Target, human RNA-binding protein 12 (RBM12): FCVYLKGLPFEAENKHVIDFFKKLDIVEDSIYIAYGPNGKATGEGFVEFRNEADYKAALCRHKQYMGNRFIQVHPITK

Starting antibody Fv, its heavy (HC) and light (LC) chains each numbered sequentially: VH: QVQLVQSGAEVKKPGASVKVSCKASGYTFTDYYMNWVRQAPRQGLEWMGMINPSGGDTRLNQKFKDRVTMTRDTSTSTVYMELSSLRSEDTAVYYCARSYWDTGYYYFDYWGQGTLVTVSS VL: DIVMTQTPLSLSVTPGQPASISCRSSQSLLYSDGETYFYWYLHKPGQPPQLLIYEVSNRFSGVPDRFSGSGSGTDFTLKISRVEAEDVGVYYCMQSIELPYTFGGGTKVEIK

Predicted structure:
Amino acid sequence: FCVYLKGLPFEAENKHVIDFFKKLDIVEDSIYIAYGPNGKATGEGFVEFRNEADYKAALCRHKQYMGNRFIQVHPITK
Amino acid sequence: QVQLVQSGAEVKKPGASVKVSCKASGYTFTDYYMNWVRQAPRQGLEWMGMINPSGGDTRLNQKFKDRVTMTRDTSTSTVYMELSSLRSEDTAVYYCARSYWDTGYYYFDYWGQGTLVTVSS
Amino acid sequence: DIVMTQTPLSLSVTPGQPASISCRSSQSLLYSDGETYFYWYLHKPGQPPQLLIYEVSNRFSGVPDRFSGSGSGTDFTLKISRVEAEDVGVYYCMQSIELPYTFGGGTKVEIK
């Protein structure tokens, strides 16, 4: 039960992803924040949820804000 | 037909508060953010903040952080913007404007007619 | 906050002649989804602002094809191929990539 994140702030850290999905049962060591060759976040990320209910709730947070940037939350299949 | 109808013009003294309403019709009220944008005389447009009518969550321009409150009433499809501690520079036309939260497009497609708020001593 | 800088501040145009308005943002408006969160609005006298162009170059419903938008990243242009009397007003650019949403200072277009 994985989601793909877009629009993460340049300063985004795992703690901001955890807070964005608070009250949901996330797999904390699944959190991935993509960084470019310049060391700045690309705005992309990934996180896993332990159950389908929390995964569906995570998708409903699509376009909610982390700081002053809205975050896109998309379903992902590998 | 989407329609945003705002409350009438107001005259206020410095230090007072004003509450402007915006009644929405012709669409699903809870599917769209409602924004407030103002224009002072001879000045440009200034975004004040927005409310998600689904849950009532707000995002406010920090310029107004302690003076602005936005609320909504889903039973009447109405949003409210209250600006407190009014100053003469708050004299402006205040607009509500709809934006869609679900598409990744945060533009204002429909606007209310505007509400003139005049702050004078 | 993202600063949006418009030039010129005003234009006086002979009817039927072209007009061009520039807007520059202090940061890139290209988002990680590949979209550019940049818009043009027209504020006609006695009316609320109206959307002209969304996402740089797309004309909103009912906007005449004499209006065209272009640009990328931080530099954007609105062109009116043949200015008509109904095009009078103040044109504003806007960004919505991050909060607070910010507008350019406006470009007043008038007929001479």

The structures and outcomes described here were all computed from models of the interface, not measured.

## Mutant 1: HC 105, LC 33

With glutamate in place of both HC Tyr105 and LC Asp33, this mutant scored as poorly as the starting design. Neither could be placed on the target with confidence, so there were no contacts by which to judge the added charge or the longer acid. The starting design remained the current lead.

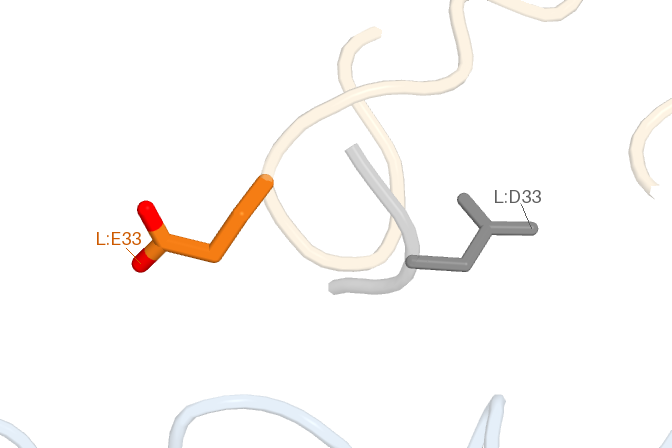
Glutamate (orange) in place of LC Asp33 (gray), with the old binder laid onto the new pose and no target residue (blue elsewhere) close enough to draw. Throughout, dashed lines are the polar contacts of just the one model drawn; the description keeps to bonds found in a majority of the models.

## Mutant 2: HC 101 and 106, LC 98

Tyrosine in place of HC Trp101, with aspartate in place of both HC Tyr106 and LC Glu98, left the prediction equally poor. Trimming aromatic bulk from the third HC loop and shortening an LC acid still gave no reliable binding mode, and the changes were dropped.

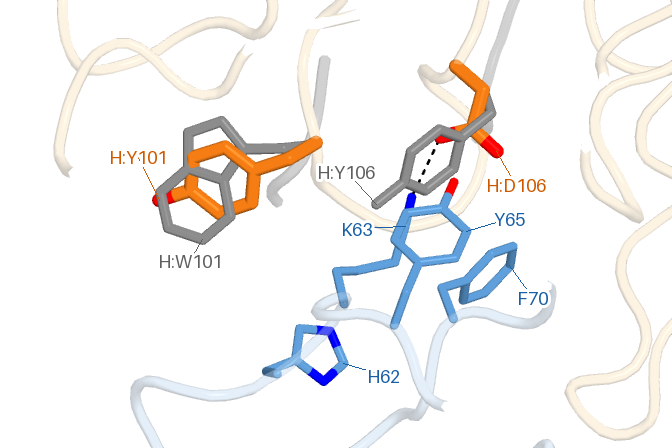
Aspartate in place of HC Tyr106 and tyrosine in place of HC Trp101, with target His62, Lys63, Tyr65 and Phe70.

## Mutant 3: HC 52

Glutamine in place of HC Asn52 scored far above the starting design. The antibody now took a defined position, with LC Tyr31 against target Phe70 and LC Leu99 against target Tyr65. The glutamine itself only grazed target Gln64. Its extra methylene may have helped the amide reach, but so slight a contact does not explain so large a gain. This became the current lead.

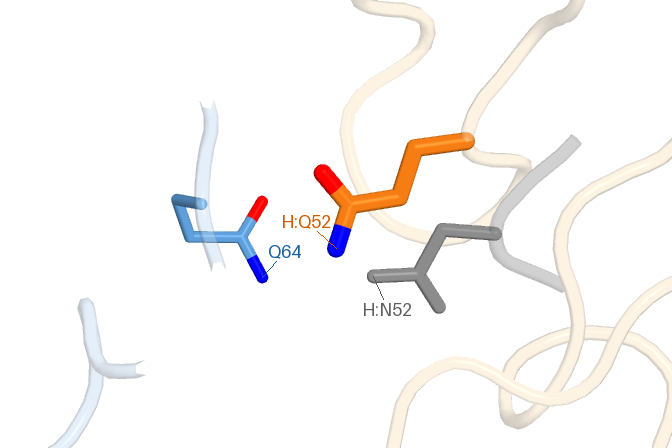
Glutamine in place of HC Asn52, with target Gln64.

## Mutant 4: HC 104, LC 99

Alanine in place of HC Gly104 and phenylalanine in place of LC Leu99 were together predicted to weaken binding greatly. In the current lead, the glycine brushed target Lys63, while the leucine rested against target Tyr65 and Asn68 and hydrogen-bonded to the latter, backbone to backbone. The mutant had no dependable placement. Either larger side chain could have crowded a close approach, and neither was kept.

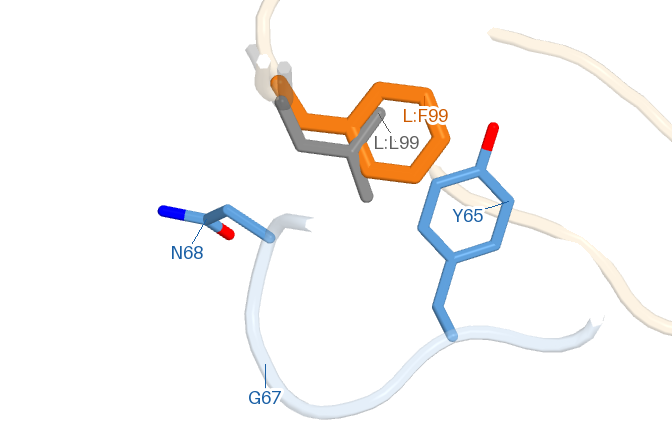
Phenylalanine in place of LC Leu99, with target Tyr65, Gly67 and Asn68.

## Mutant 5: HC 101, LC 31 and 32

Histidine in place of HC Trp101, valine in place of LC Tyr31 and tyrosine in place of LC Ser32 came out far behind in the prediction. The tryptophan had only skimmed target residues 62 to 64. LC Tyr31, however, had lain against target Gly7, Phe70 and Gln72 and hydrogen-bonded to the Phe70 backbone. LC Ser32 had hydrogen-bonded to target Gln72 and, through its own backbone, to target Lys6.

No credible complex remained, and the current lead stood. Valine lacks both tyrosine's ring and its hydroxyl, making it a plausible cause, though it was not tested alone.

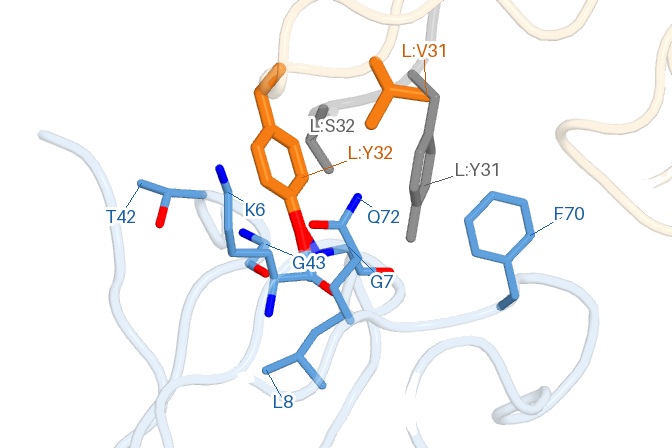
Valine in place of LC Tyr31 and tyrosine in place of LC Ser32, with target residues including Lys6, Gly7, Phe70 and Gln72.

## Mutant 6: HC 52 and 105, LC 96

This mutant carried asparagine in place of HC Gln52, glutamate in place of HC Tyr105 and glycine in place of LC Ser96, and it scored below the current lead. The glutamine had lightly touched target Gln64, the serine had grazed target Phe70, and the tyrosine had no stable contact. The modelled placement nevertheless became uncertain. Undoing the earlier gain at HC 52 may have contributed, as may a loop loosened by glycine. The changes were discarded.

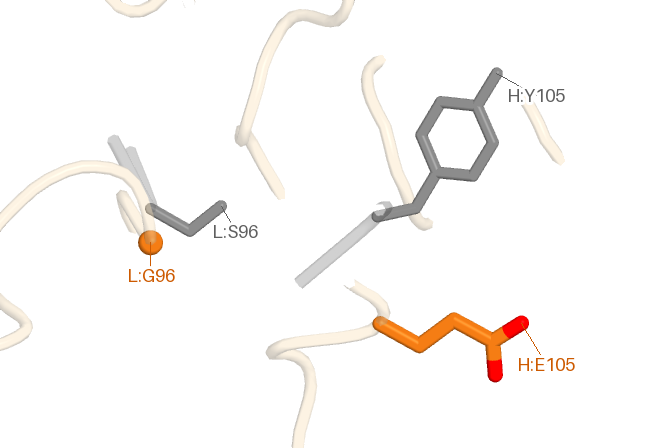
Glycine in place of LC Ser96 and glutamate in place of HC Tyr105, with no target residue near enough to show.

## Mutant 7: HC 52, 102 and 105

Asparagine in place of HC Gln52, serine in place of HC Asp102 and glutamate in place of HC Tyr105 made binding more likely, by the model. The faint contact from HC 52 to target Gln64 disappeared, and the other two positions had no consistent contact before or after. Nearby, though, the backbone of HC Trp101 gained a hydrogen bond to target Gln64, suggesting that the loop had settled differently.

This became the current lead. It differed from mutant 6 both in carrying HC Ser102 and in retaining LC Ser96, so either could account for the contrast.

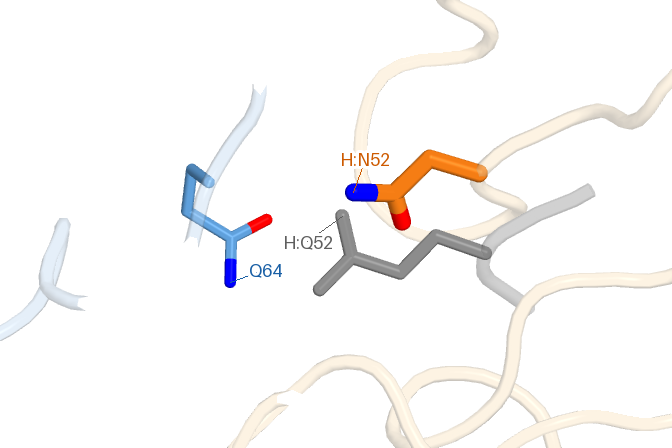
Asparagine in place of HC Gln52, with target Gln64.

## Mutant 8: HC 103, LC 99

Glutamine in place of HC Thr103, paired with asparagine in place of LC Leu99, was expected to hurt badly. The threonine had only a glancing contact with target Lys63, whereas the leucine had still engaged target Tyr65 and Asn68. The mutant had no trustworthy placement and was set aside. A polar amide is probably a poor substitute for leucine against an aromatic ring, but, as in mutant 4, the accompanying HC change could also have been responsible.

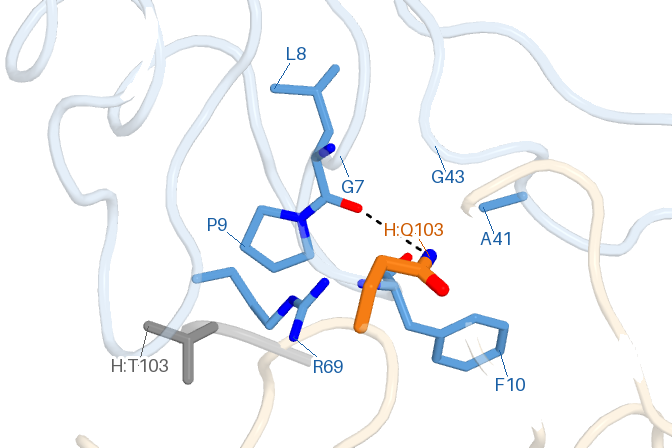
Glutamine in place of HC Thr103, with the old binder laid onto the new pose and target residues including Leu8, Pro9, Phe10 and Arg69.

## Mutant 9: LC 55

With tyrosine in place of LC Glu55, the antibody was predicted to bind more tightly and became the current lead. Neither residue made lasting contact with the target, so the contacts do not explain the gain. Trading a charge for an aromatic ring may have steadied neighbouring antibody loops.

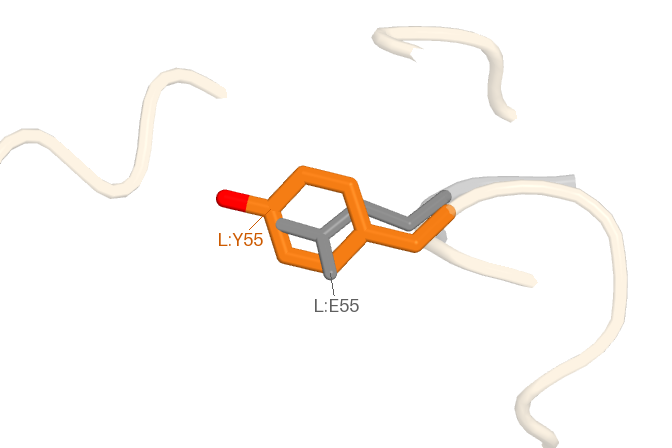
Tyrosine in place of LC Glu55, with no target residue within drawing range.

## Mutant 10: HC 102

Aspartate in place of HC Ser102 scored about level with the current lead. The serine had no regular target partner, and the aspartate just reached target Gln64. Serine was carried forward, although it appeared dispensable in this background, which included LC Tyr55.

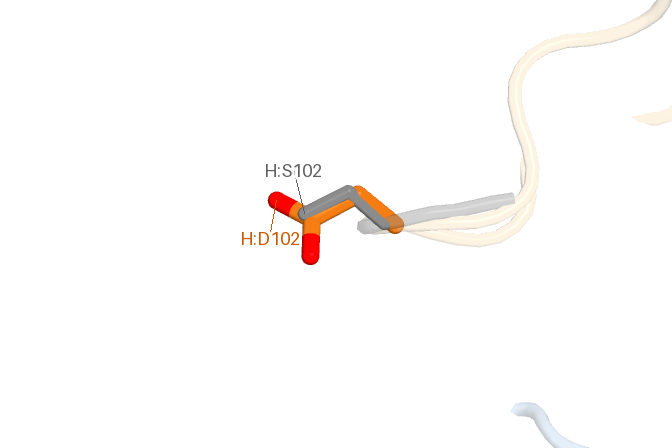
Aspartate in place of HC Ser102, with no target residue close enough to draw.

## Mutant 11: LC 27 and 32

The prediction hardly moved with glutamate in place of LC Gln27 and threonine in place of LC Ser32. The glutamate formed a salt bridge with target Arg69, where glutamine had made no stable contact. Threonine, which retains a hydroxyl, kept the hydrogen bond to target Gln72 and also bonded through its backbone to target Lys6. However, LC Ile97 lost its packing against target Arg69, perhaps offsetting these additions. The current lead stayed.

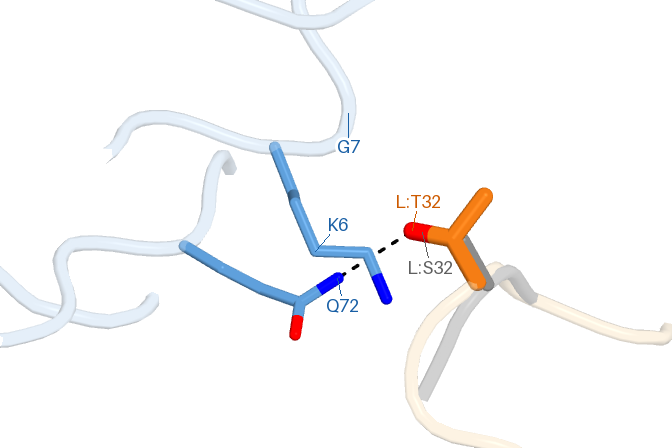
Threonine in place of LC Ser32, with target Lys6, Gly7 and Gln72.

## Mutant 12: HC 52 and 102, LC 55

Aspartate in place of both HC Asn52 and HC Ser102, with glutamate in place of LC Tyr55, scored far below the current lead. None of the replaced residues had steadily touched the target, yet the model no longer found a convincing complex. The contacts offer no explanation; added negative charge or the loss of the favourable tyrosine may have acted indirectly. Nothing was retained.

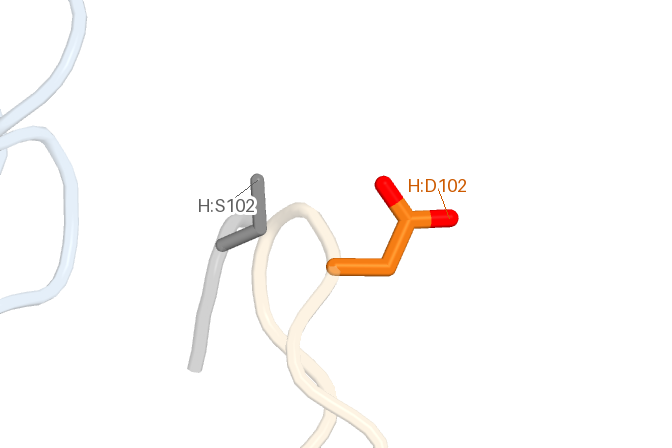
Aspartate in place of HC Ser102, with the old binder laid onto the new pose and no target residue near enough to show.

## Mutant 13: LC 32 and 55

Threonine in place of LC Ser32 and leucine in place of LC Tyr55 made the antibody far less likely to bind, by the model. The serine had hydrogen-bonded to target Gln72, the tyrosine had no firm contact, and the mutant could not be reliably placed. Because threonine was tolerated in mutant 11, leucine was the likelier cause, possibly giving the surrounding loops less support than a flat ring. The current lead was kept.

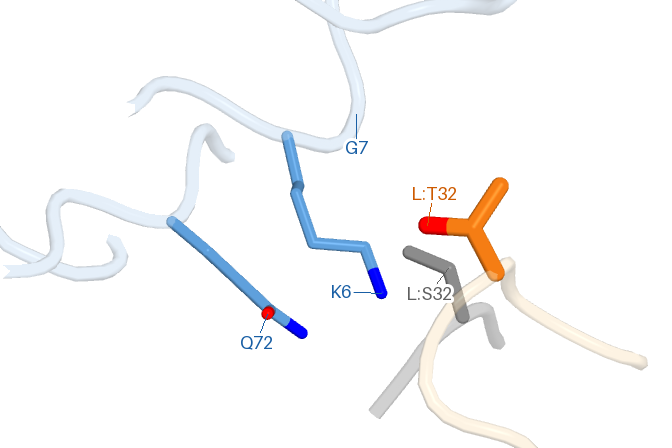
Threonine in place of LC Ser32, shown beside target Lys6, Gly7 and Gln72.

## Mutant 14: HC 33 and 102, LC 55

Tryptophan in place of HC Tyr33, aspartate in place of HC Ser102 and glutamate in place of LC Tyr55 fell far behind the current lead in the prediction. Of the old residues, only HC Tyr33 had touched the target, faintly, at Gln64 and Tyr65. The mutant lacked a well-defined binding mode and was dropped. The larger ring may have fitted poorly, but mutants 12 and 13 had also given up LC Tyr55, hinting at a shared cause.

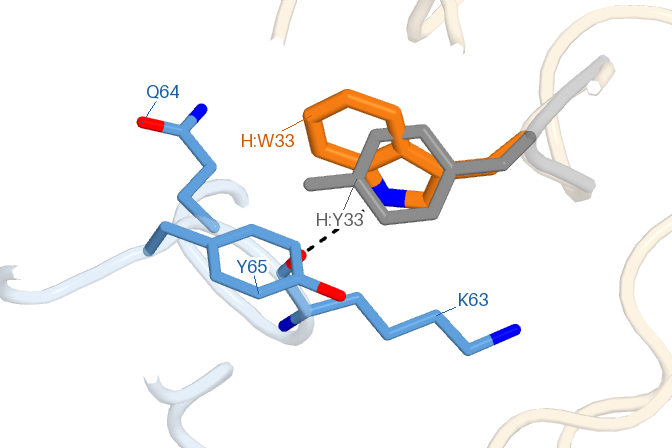
Tryptophan in place of HC Tyr33, with the old binder laid onto the new pose and target Lys63, Gln64 and Tyr65.

## What the predictions favor

The best design was mutant 9: VH: QVQLVQSGAEVKKPGASVKVSCKASGYTFTDYYMNWVRQAPRQGLEWMGMINPSGGDTRLNQKFKDRVTMTRDTSTSTVYMELSSLRSEDTAVYYCARSYWSTGEYYFDYWGQGTLVTVSS VL: DIVMTQTPLSLSVTPGQPASISCRSSQSLLYSDGETYFYWYLHKPGQPPQLLIYYVSNRFSGVPDRFSGSGSGTDFTLKISRVEAEDVGVYYCMQSIELPYTFGGGTKVEIK

It scored far above the start, with a moderately confident predicted interface. It carried serine in place of HC Asp102, glutamate in place of HC Tyr105 and tyrosine in place of LC Glu55, none in steady contact with the target.

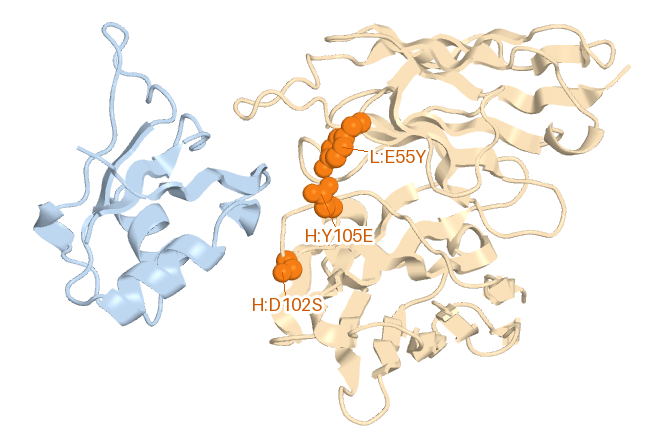
The final complex, with the target pale blue, the binder pale orange and side chains that differ from the start as orange spheres.

The predictions favor aromatic and aliphatic side chains over target Tyr65 and Phe70, both on strands. HC Met50, HC Tyr106 and LC Leu99 covered the former, and HC Tyr106, LC Tyr31 and LC Tyr37 the latter. Tyrosine seems well suited because it can both pack and hydrogen-bond. Acids matched the basic residues, LC Asp33 pairing with target Lys63 and LC Glu98 with target Arg69. A small hydroxyl side chain at LC 32 served target Gln72, while HC Arg59, HC Tyr106, LC Tyr31 and the LC Leu99 backbone hydrogen-bonded to the target's main chain.

They also favor keeping tyrosine at LC 55, despite its lack of steady contact. They argue against replacing LC Tyr31 or LC Leu99, enlarging HC Thr103 or HC Gly104, or accumulating acids with no target partner, although each of these warnings rests on combined changes.